Researcher: The target is the TonB protein from Chromatiaceae: MHAGTTPSKRTESRTEQTGVDRPARPIAGNPPPRYPRRARRQGVEGRVLIRVVVGADGRVGATTLIESSGHRLLDDAALRAVARWRFAPAWQAGRAVAAQLTVPVIFRLESG

The starting nanobody, numbered sequentially along its chain, is: QVQLVESGGGLVQAGGSLRLSCAASGIIEDIDSMGWYRQAPGKERELVAGIFFDDGTKYYADSVKGRFTISRDNAKNTVYLQMNSLKPEDTAVYYCAAGSPDDPFDNYWGQGTQVTVSS

Modeller: Every structure and outcome here is a computed prediction, with no laboratory measurement behind it.

Researcher: What happens with F52E, in the binder's CDR2?

Modeller: The design ranks far lower. Phe52 lies against the target's Arg25 and Ala88, and with glutamate there the complex has no reliable predicted arrangement. An acid might seem a good partner for arginine, but this site probably needs the ring's broad nonpolar face. The starting design remains the baseline.

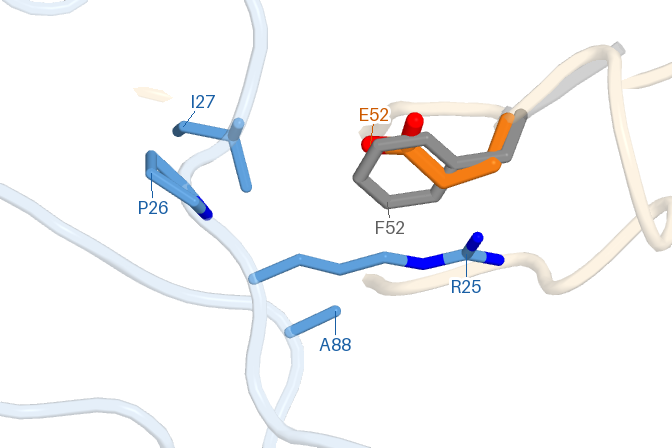
F52E laid onto the earlier pose near target Arg25, Pro26, Ile27 and Ala88, with the old side chain gray, the new one orange and the target blue. Only one of the repeated predictions is pictured each time, with dashes for its possible hydrogen bonds; only those that persist from model to model count as bonds in the text.

Researcher: What about S33V/T57V/D106K?

Modeller: Predicted binding is improved, and this becomes the baseline. In CDR1, Ser33 only grazes the target's Ala28, whereas valine rests against it. In CDR2, Val57 settles against the target's Arg22, which threonine only brushes. Position 106 in CDR3 has no lasting contact before or after. The pose also shifts, bringing the binder's Phe105 against the target's Val105. Closer nonpolar packing may explain the gain, but no single substitution can take the credit.

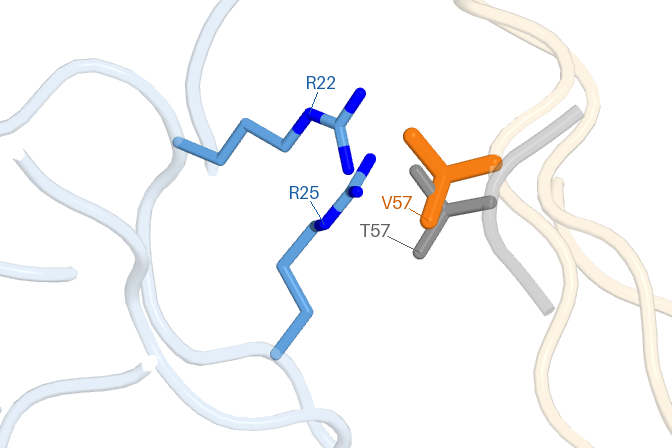
T57V beside target Arg22 and Arg25.

Researcher: And D55E/Y59I/N107L?

Modeller: It ranks far lower, with no dependable pose, so the baseline stays. Asp55 forms a salt bridge with the target's Arg25. Tyr59 covers the target's Ile27 and hydrogen-bonds to the backbone of Ala28, while Asn107 in CDR3 bonds to the target backbone at Gly29 and Asn30. Isoleucine and leucine side chains cannot make such bonds, and glutamate holds its charge farther out. Any of these could be responsible.

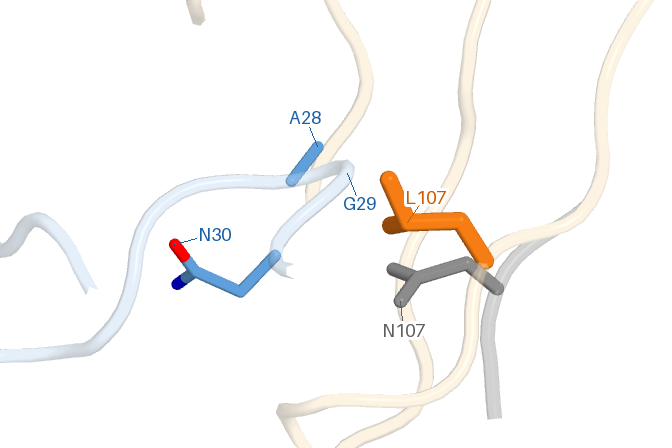
N107L laid onto the earlier pose near target Ala28, Gly29 and Asn30.

Researcher: How does F52W/A98N/P104T fare?

Modeller: Predicted binding is sharply reduced, and no convincing complex emerges. In the baseline, Phe52 fits against the target's Arg25, Pro26 and Ala88, Ala98 lightly meets its Ala28, and the binder's Pro104 leans on its Trp85. Larger side chains at 52 and 98 may crowd the interface, and threonine may loosen CDR3, but these effects cannot be separated. None is kept.

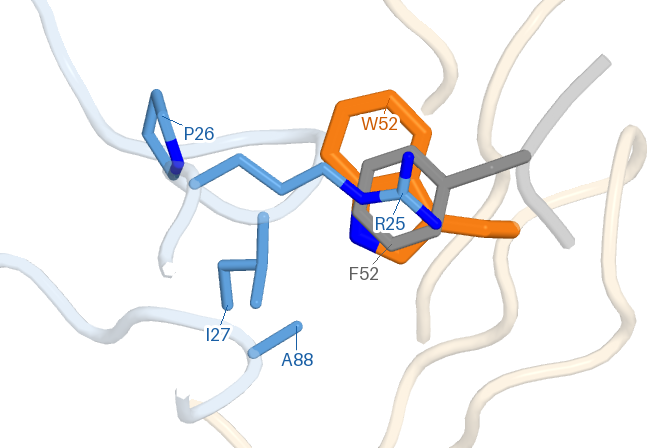
F52W beside target Arg25, Pro26, Ile27 and Ala88.

Researcher: What does D32S/V57I/Y59F do?

Modeller: This design falls far below the baseline and is dropped. Position 32 stays clear of the target, and Ile57 meets the target's Arg22 as valine does. Phe59 still covers the target's Ile27 and reaches Ala88, but without a hydroxyl it loses the hydrogen bond to Ala28. The pose shifts, and the binder's Pro104 leaves the target's Trp85. The missing hydroxyl is a plausible cause, though it is not tested alone.

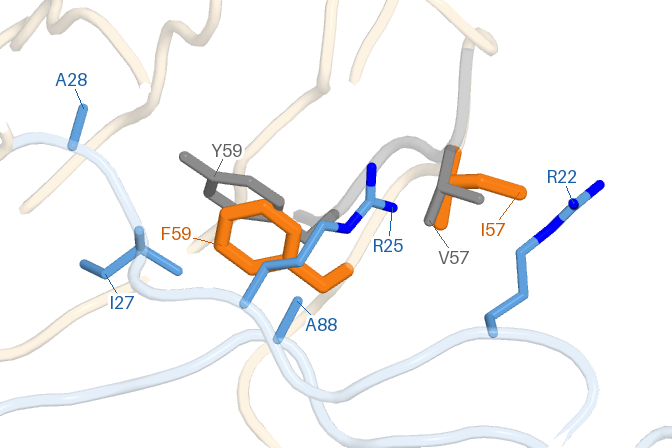
Y59F and V57I with target Arg22, Arg25, Ile27, Ala28 and Ala88.

Researcher: And G99A, in CDR3?

Modeller: Predicted binding is essentially unchanged. The added methyl group turns a glancing touch on the target's Ala28 into packing. There appears to be room for it but little to gain, and the baseline keeps glycine.

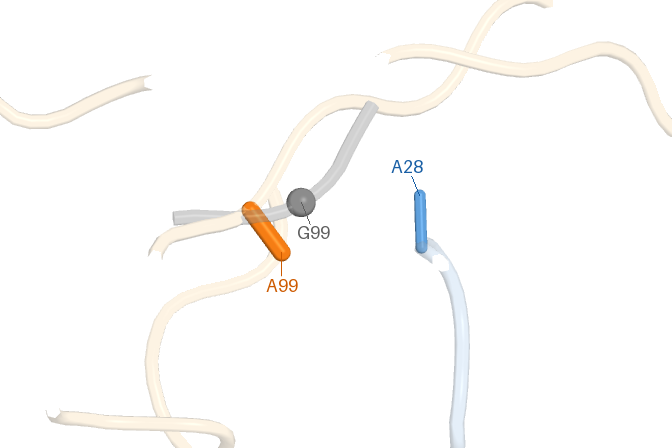
G99A beside target Ala28.

Researcher: What comes of F105G?

Modeller: It ranks far higher and becomes the baseline. Phe105 presses against the target's Pro32, Pro33, Trp85 and Val105, while glycine only skims Asn30, Pro31, Pro32 and Trp85. Its neighbours gain, however: the binder's Asp103 now meets the target's Ile106, and the binder's Pro104 reaches the target's Pro26 and Pro104. Removing the ring, or adding glycine's backbone freedom, probably lets CDR3 seat itself better. A side chain can be in extensive contact and still be a liability.

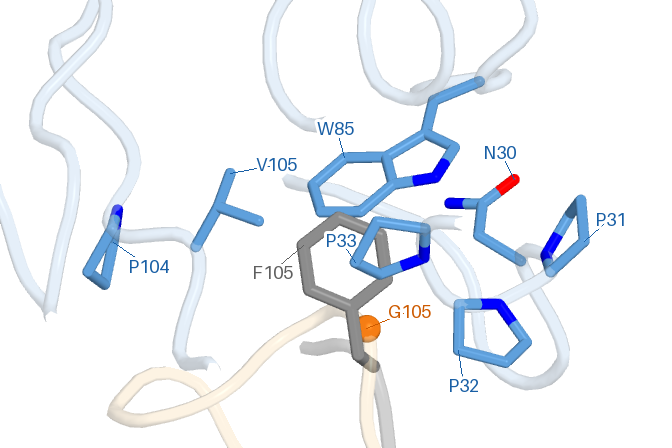
F105G with target Asn30, Pro31, Pro32, Pro33, Trp85, Pro104 and Val105.

Researcher: How about V57Q?

Modeller: The ranking hardly moves, so valine stays. Glutamine keeps the contact with the target's Arg22 and adds a hydrogen bond to Arg25. The binder's Asp55 gains a salt bridge to Arg22, and its Lys106 is no longer near the target's like-charged Arg108. These changes look favorable, but such polar contacts may only replace interactions with water.

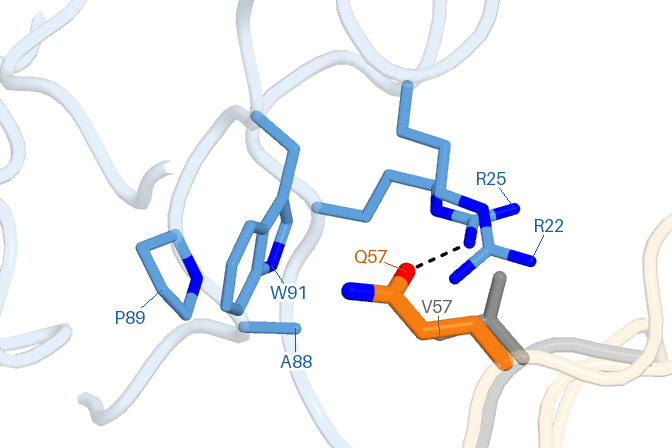
V57Q with target Arg22, Arg25, Ala88, Pro89 and Trp91.

Researcher: What is the result of I31M/P104L/G105A?

Modeller: A large reduction in predicted binding, so the baseline holds. Position 31 in CDR1 makes no lasting contact either way. Leu104 retains proline's partners on the target and adds Val103, while Ala105 sits against the target's Pro32 and Trp85. The added contacts do not explain the drop. Proline restricts the backbone and glycine permits unusual angles, so replacing both may disfavor the loop's bound shape.

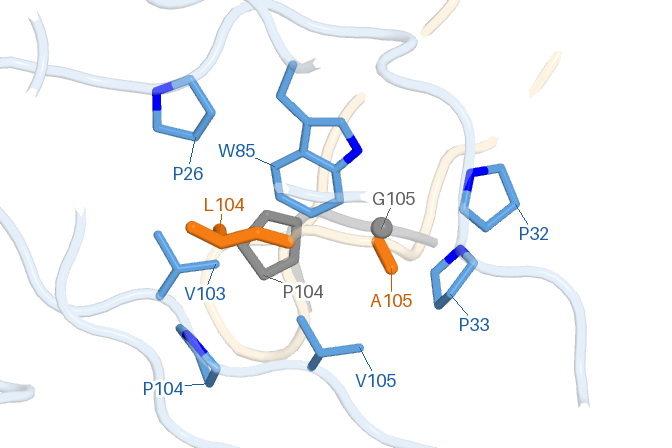
P104L and G105A with target Pro26, Pro32, Pro33, Trp85, Val103, Pro104 and Val105.

Researcher: And M34V/F53I/G99A?

Modeller: This one ranks higher, and all three substitutions enter the baseline. Positions 34 and 99 only brush the target's Ala28 before and after, and position 53 has no stable contact. Elsewhere, the binder's Val33 gains the target's Ile27, and Lys106 is no longer close to the target's Arg108. The benefit may be indirect, through small adjustments of the loops. G99A alone is neutral on an earlier baseline, which points toward the other substitutions or the combination.

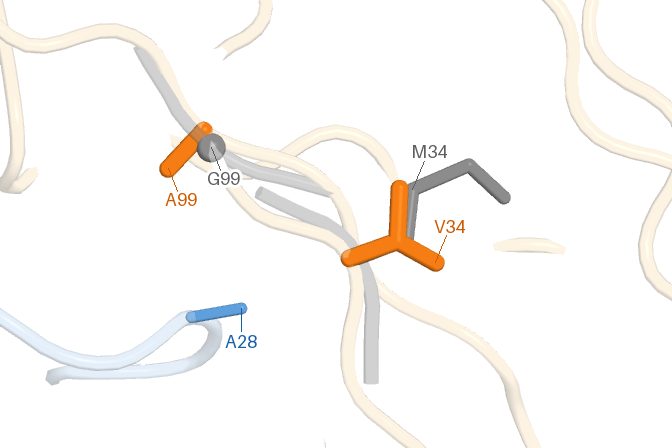
M34V and G99A near target Ala28.

Researcher: What does Y59W give?

Modeller: Predicted binding is reduced, and tyrosine stays. Tryptophan still covers the target's Ile27 but loses the hydrogen bond to the Ala28 backbone. The binder's Phe52 also loses the target's Pro26, although Ala99 moves against Ala28. As with phenylalanine here, an aromatic ring alone seems insufficient, suggesting that tyrosine's well-placed hydroxyl matters.

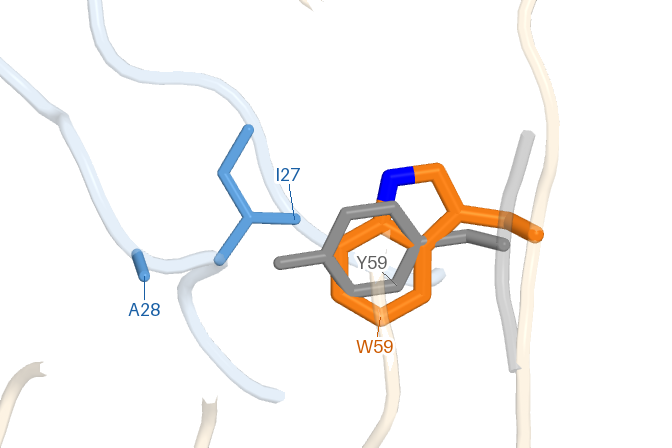
Y59W beside target Ile27 and Ala28.

Researcher: What about P104L on its own?

Modeller: The design ranks far lower and is set aside. Leucine keeps the target's Pro26, Trp85 and Pro104, adds Val103, and forms a backbone-to-backbone hydrogen bond with that target proline. The binder's Asp103 also bonds to the backbone of the target's Ile106, while Val33 loses Ile27. The contacts do not account for so large a fall, and I infer that proline's rigid ring helps shape CDR3. This substitution could by itself explain the I31M/P104L/G105A result.

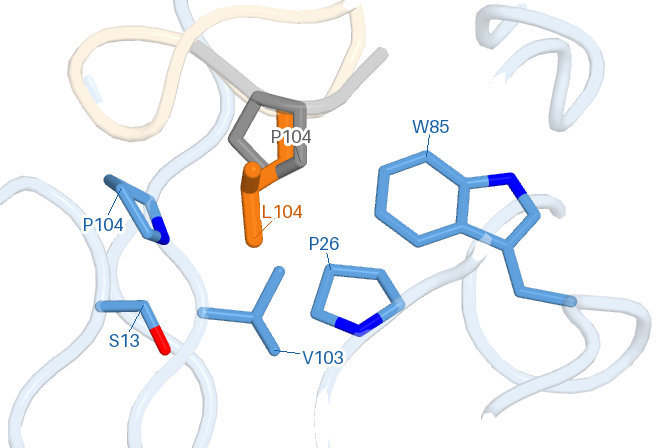
P104L with target Ser13, Pro26, Trp85, Val103 and Pro104.

Researcher: How does F52D/P101L/G105M compare?

Modeller: Predicted binding is greatly reduced, and the baseline is retained. Asp52 forms salt bridges with the target's Arg22 and Arg25 but gives up Pro26 and Ala88. Leu101 reaches the target's Arg25 and Pro26, whereas Pro101 only grazes the target's Pro104. Met105 fills roughly the site phenylalanine once held. The pose shifts: Asp55 gains the target's Arg22 and Ala99 its Ala28, but Val33 loses Ile27 and Tyr59 loses its hydrogen bond. Blame cannot be assigned, though the result fits the earlier signs against an acid at 52 and bulk at 105.

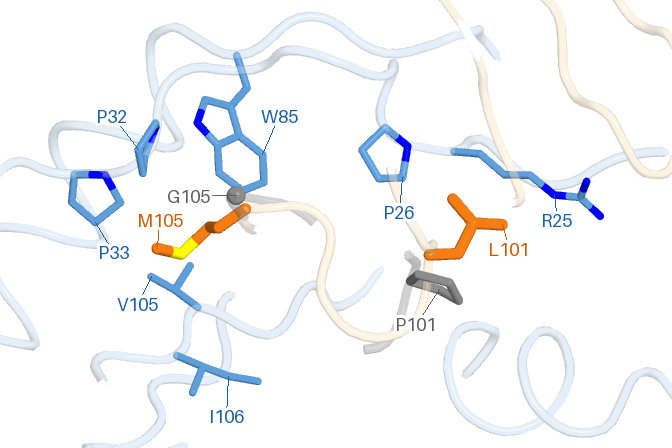
G105M and P101L with target Arg25, Pro26, Pro32, Pro33, Trp85, Val105 and Ile106.

Researcher: And K106D?

Modeller: Restoring the starting aspartate lowers the ranking. In the current baseline, Lys106 forms a salt bridge with the target's Glu110, whereas aspartate finds no lasting partner. A positive charge therefore seems to suit this position in the present pose, and lysine is kept.

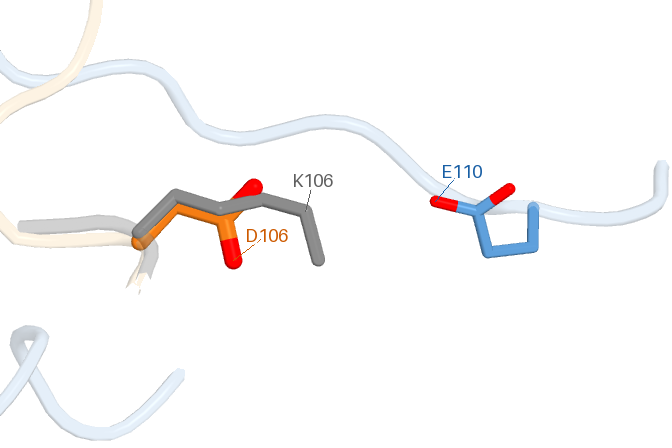
K106D near target Glu110.

Researcher: What does V57Q do on this baseline?

Modeller: It again leaves predicted binding about the same. Glutamine lies along the target's Arg22, as valine does, and adds a hydrogen bond to Arg25 without clear benefit. The position seems to accept either a polar or a nonpolar side chain, and valine remains.

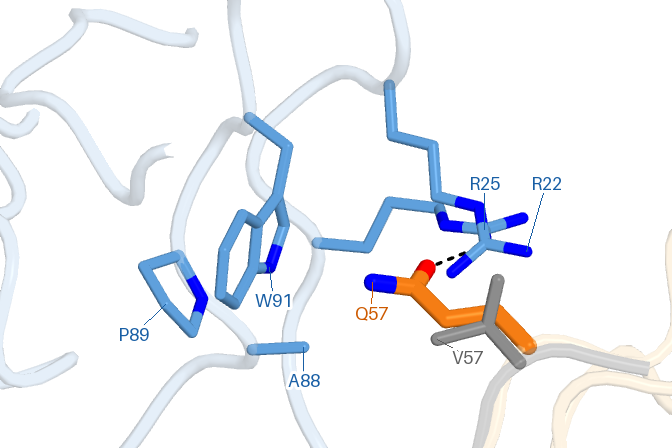
V57Q beside target Arg22, Arg25, Ala88, Pro89 and Trp91.

Researcher: What happens with V33I/D55Q/Y59A?

Modeller: It ranks far lower, and its placement on the target is uncertain. Isoleucine adds bulk where Val33 meets the target's Ile27 and Ala28. Glutamine removes the charge that pairs Asp55 with the target's Arg25, and alanine removes both the ring and the hydroxyl of Tyr59. Several supports change together, so their shares are unknown, and none of the substitutions is kept.

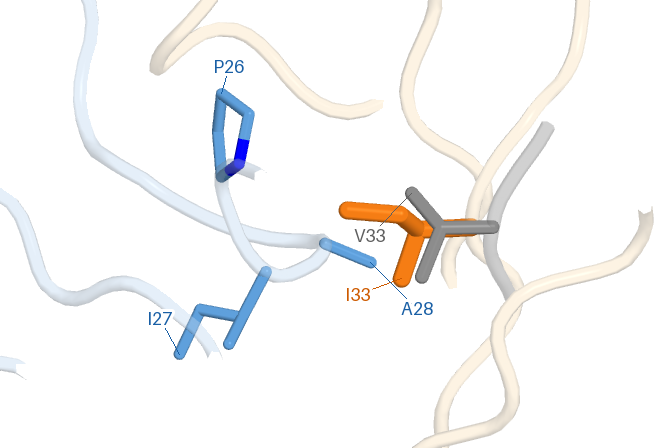
V33I laid onto the earlier pose near target Pro26, Ile27 and Ala28.

Researcher: Which design is best overall?

Modeller: The one carrying S33V/M34V/F53I/T57V/G99A/F105G/D106K. It ranks far higher than the start and has a confidently predicted interface: QVQLVESGGGLVQAGGSLRLSCAASGIIEDIDVVGWYRQAPGKERELVAGIFIDDGVKYYADSVKGRFTISRDNAKNTVYLQMNSLKPEDTAVYYCAAASPDDPGKNYWGQGTQVTVSS

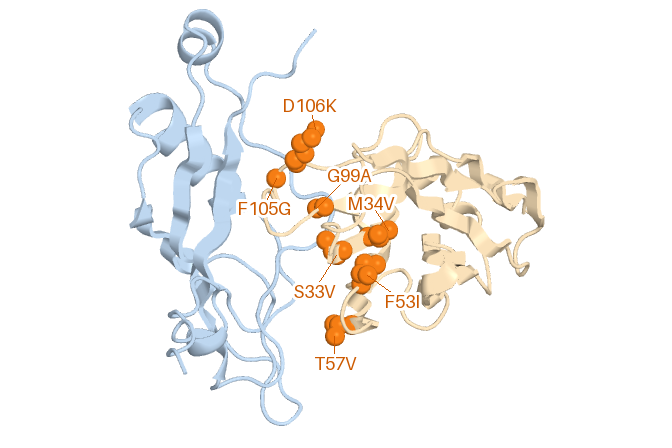
The whole final complex, with the target pale blue, the binder pale orange and side chains that differ from the start as orange spheres.

Researcher: What does this target want from a binder?

Modeller: The predictions favor a close fit along the target's loop from Arg25 to Asn30. Phe52 supplies a nonpolar face for Arg25, Pro26 and Ala88, while Val33 and framework Leu47 meet Ile27. Tyr59 and framework Tyr37 hydrogen-bond to the Ala28 backbone, Asn107 bonds to the backbone of Gly29 and Asn30, and framework Trp109 rests on Gly29. Asp55 pairs with Arg25, although neither Asp55 nor Asn107 is changed alone.

In CDR3, they favor a rigid proline at 104 against the target's Pro26, Trp85 and Pro104, followed by glycine at 105 and by a lysine at 106 that reaches the target's Glu110. Position 57 accepts valine or glutamine, and position 99 glycine or alanine.

They argue against an acid at 52, replacing the tyrosine at 59 or the proline at 104, bulk at 105 and a negative charge at 106. Extra contacts do not reliably improve predicted binding here, and preserving the loop shapes and backbone hydrogen bonds appears to matter more.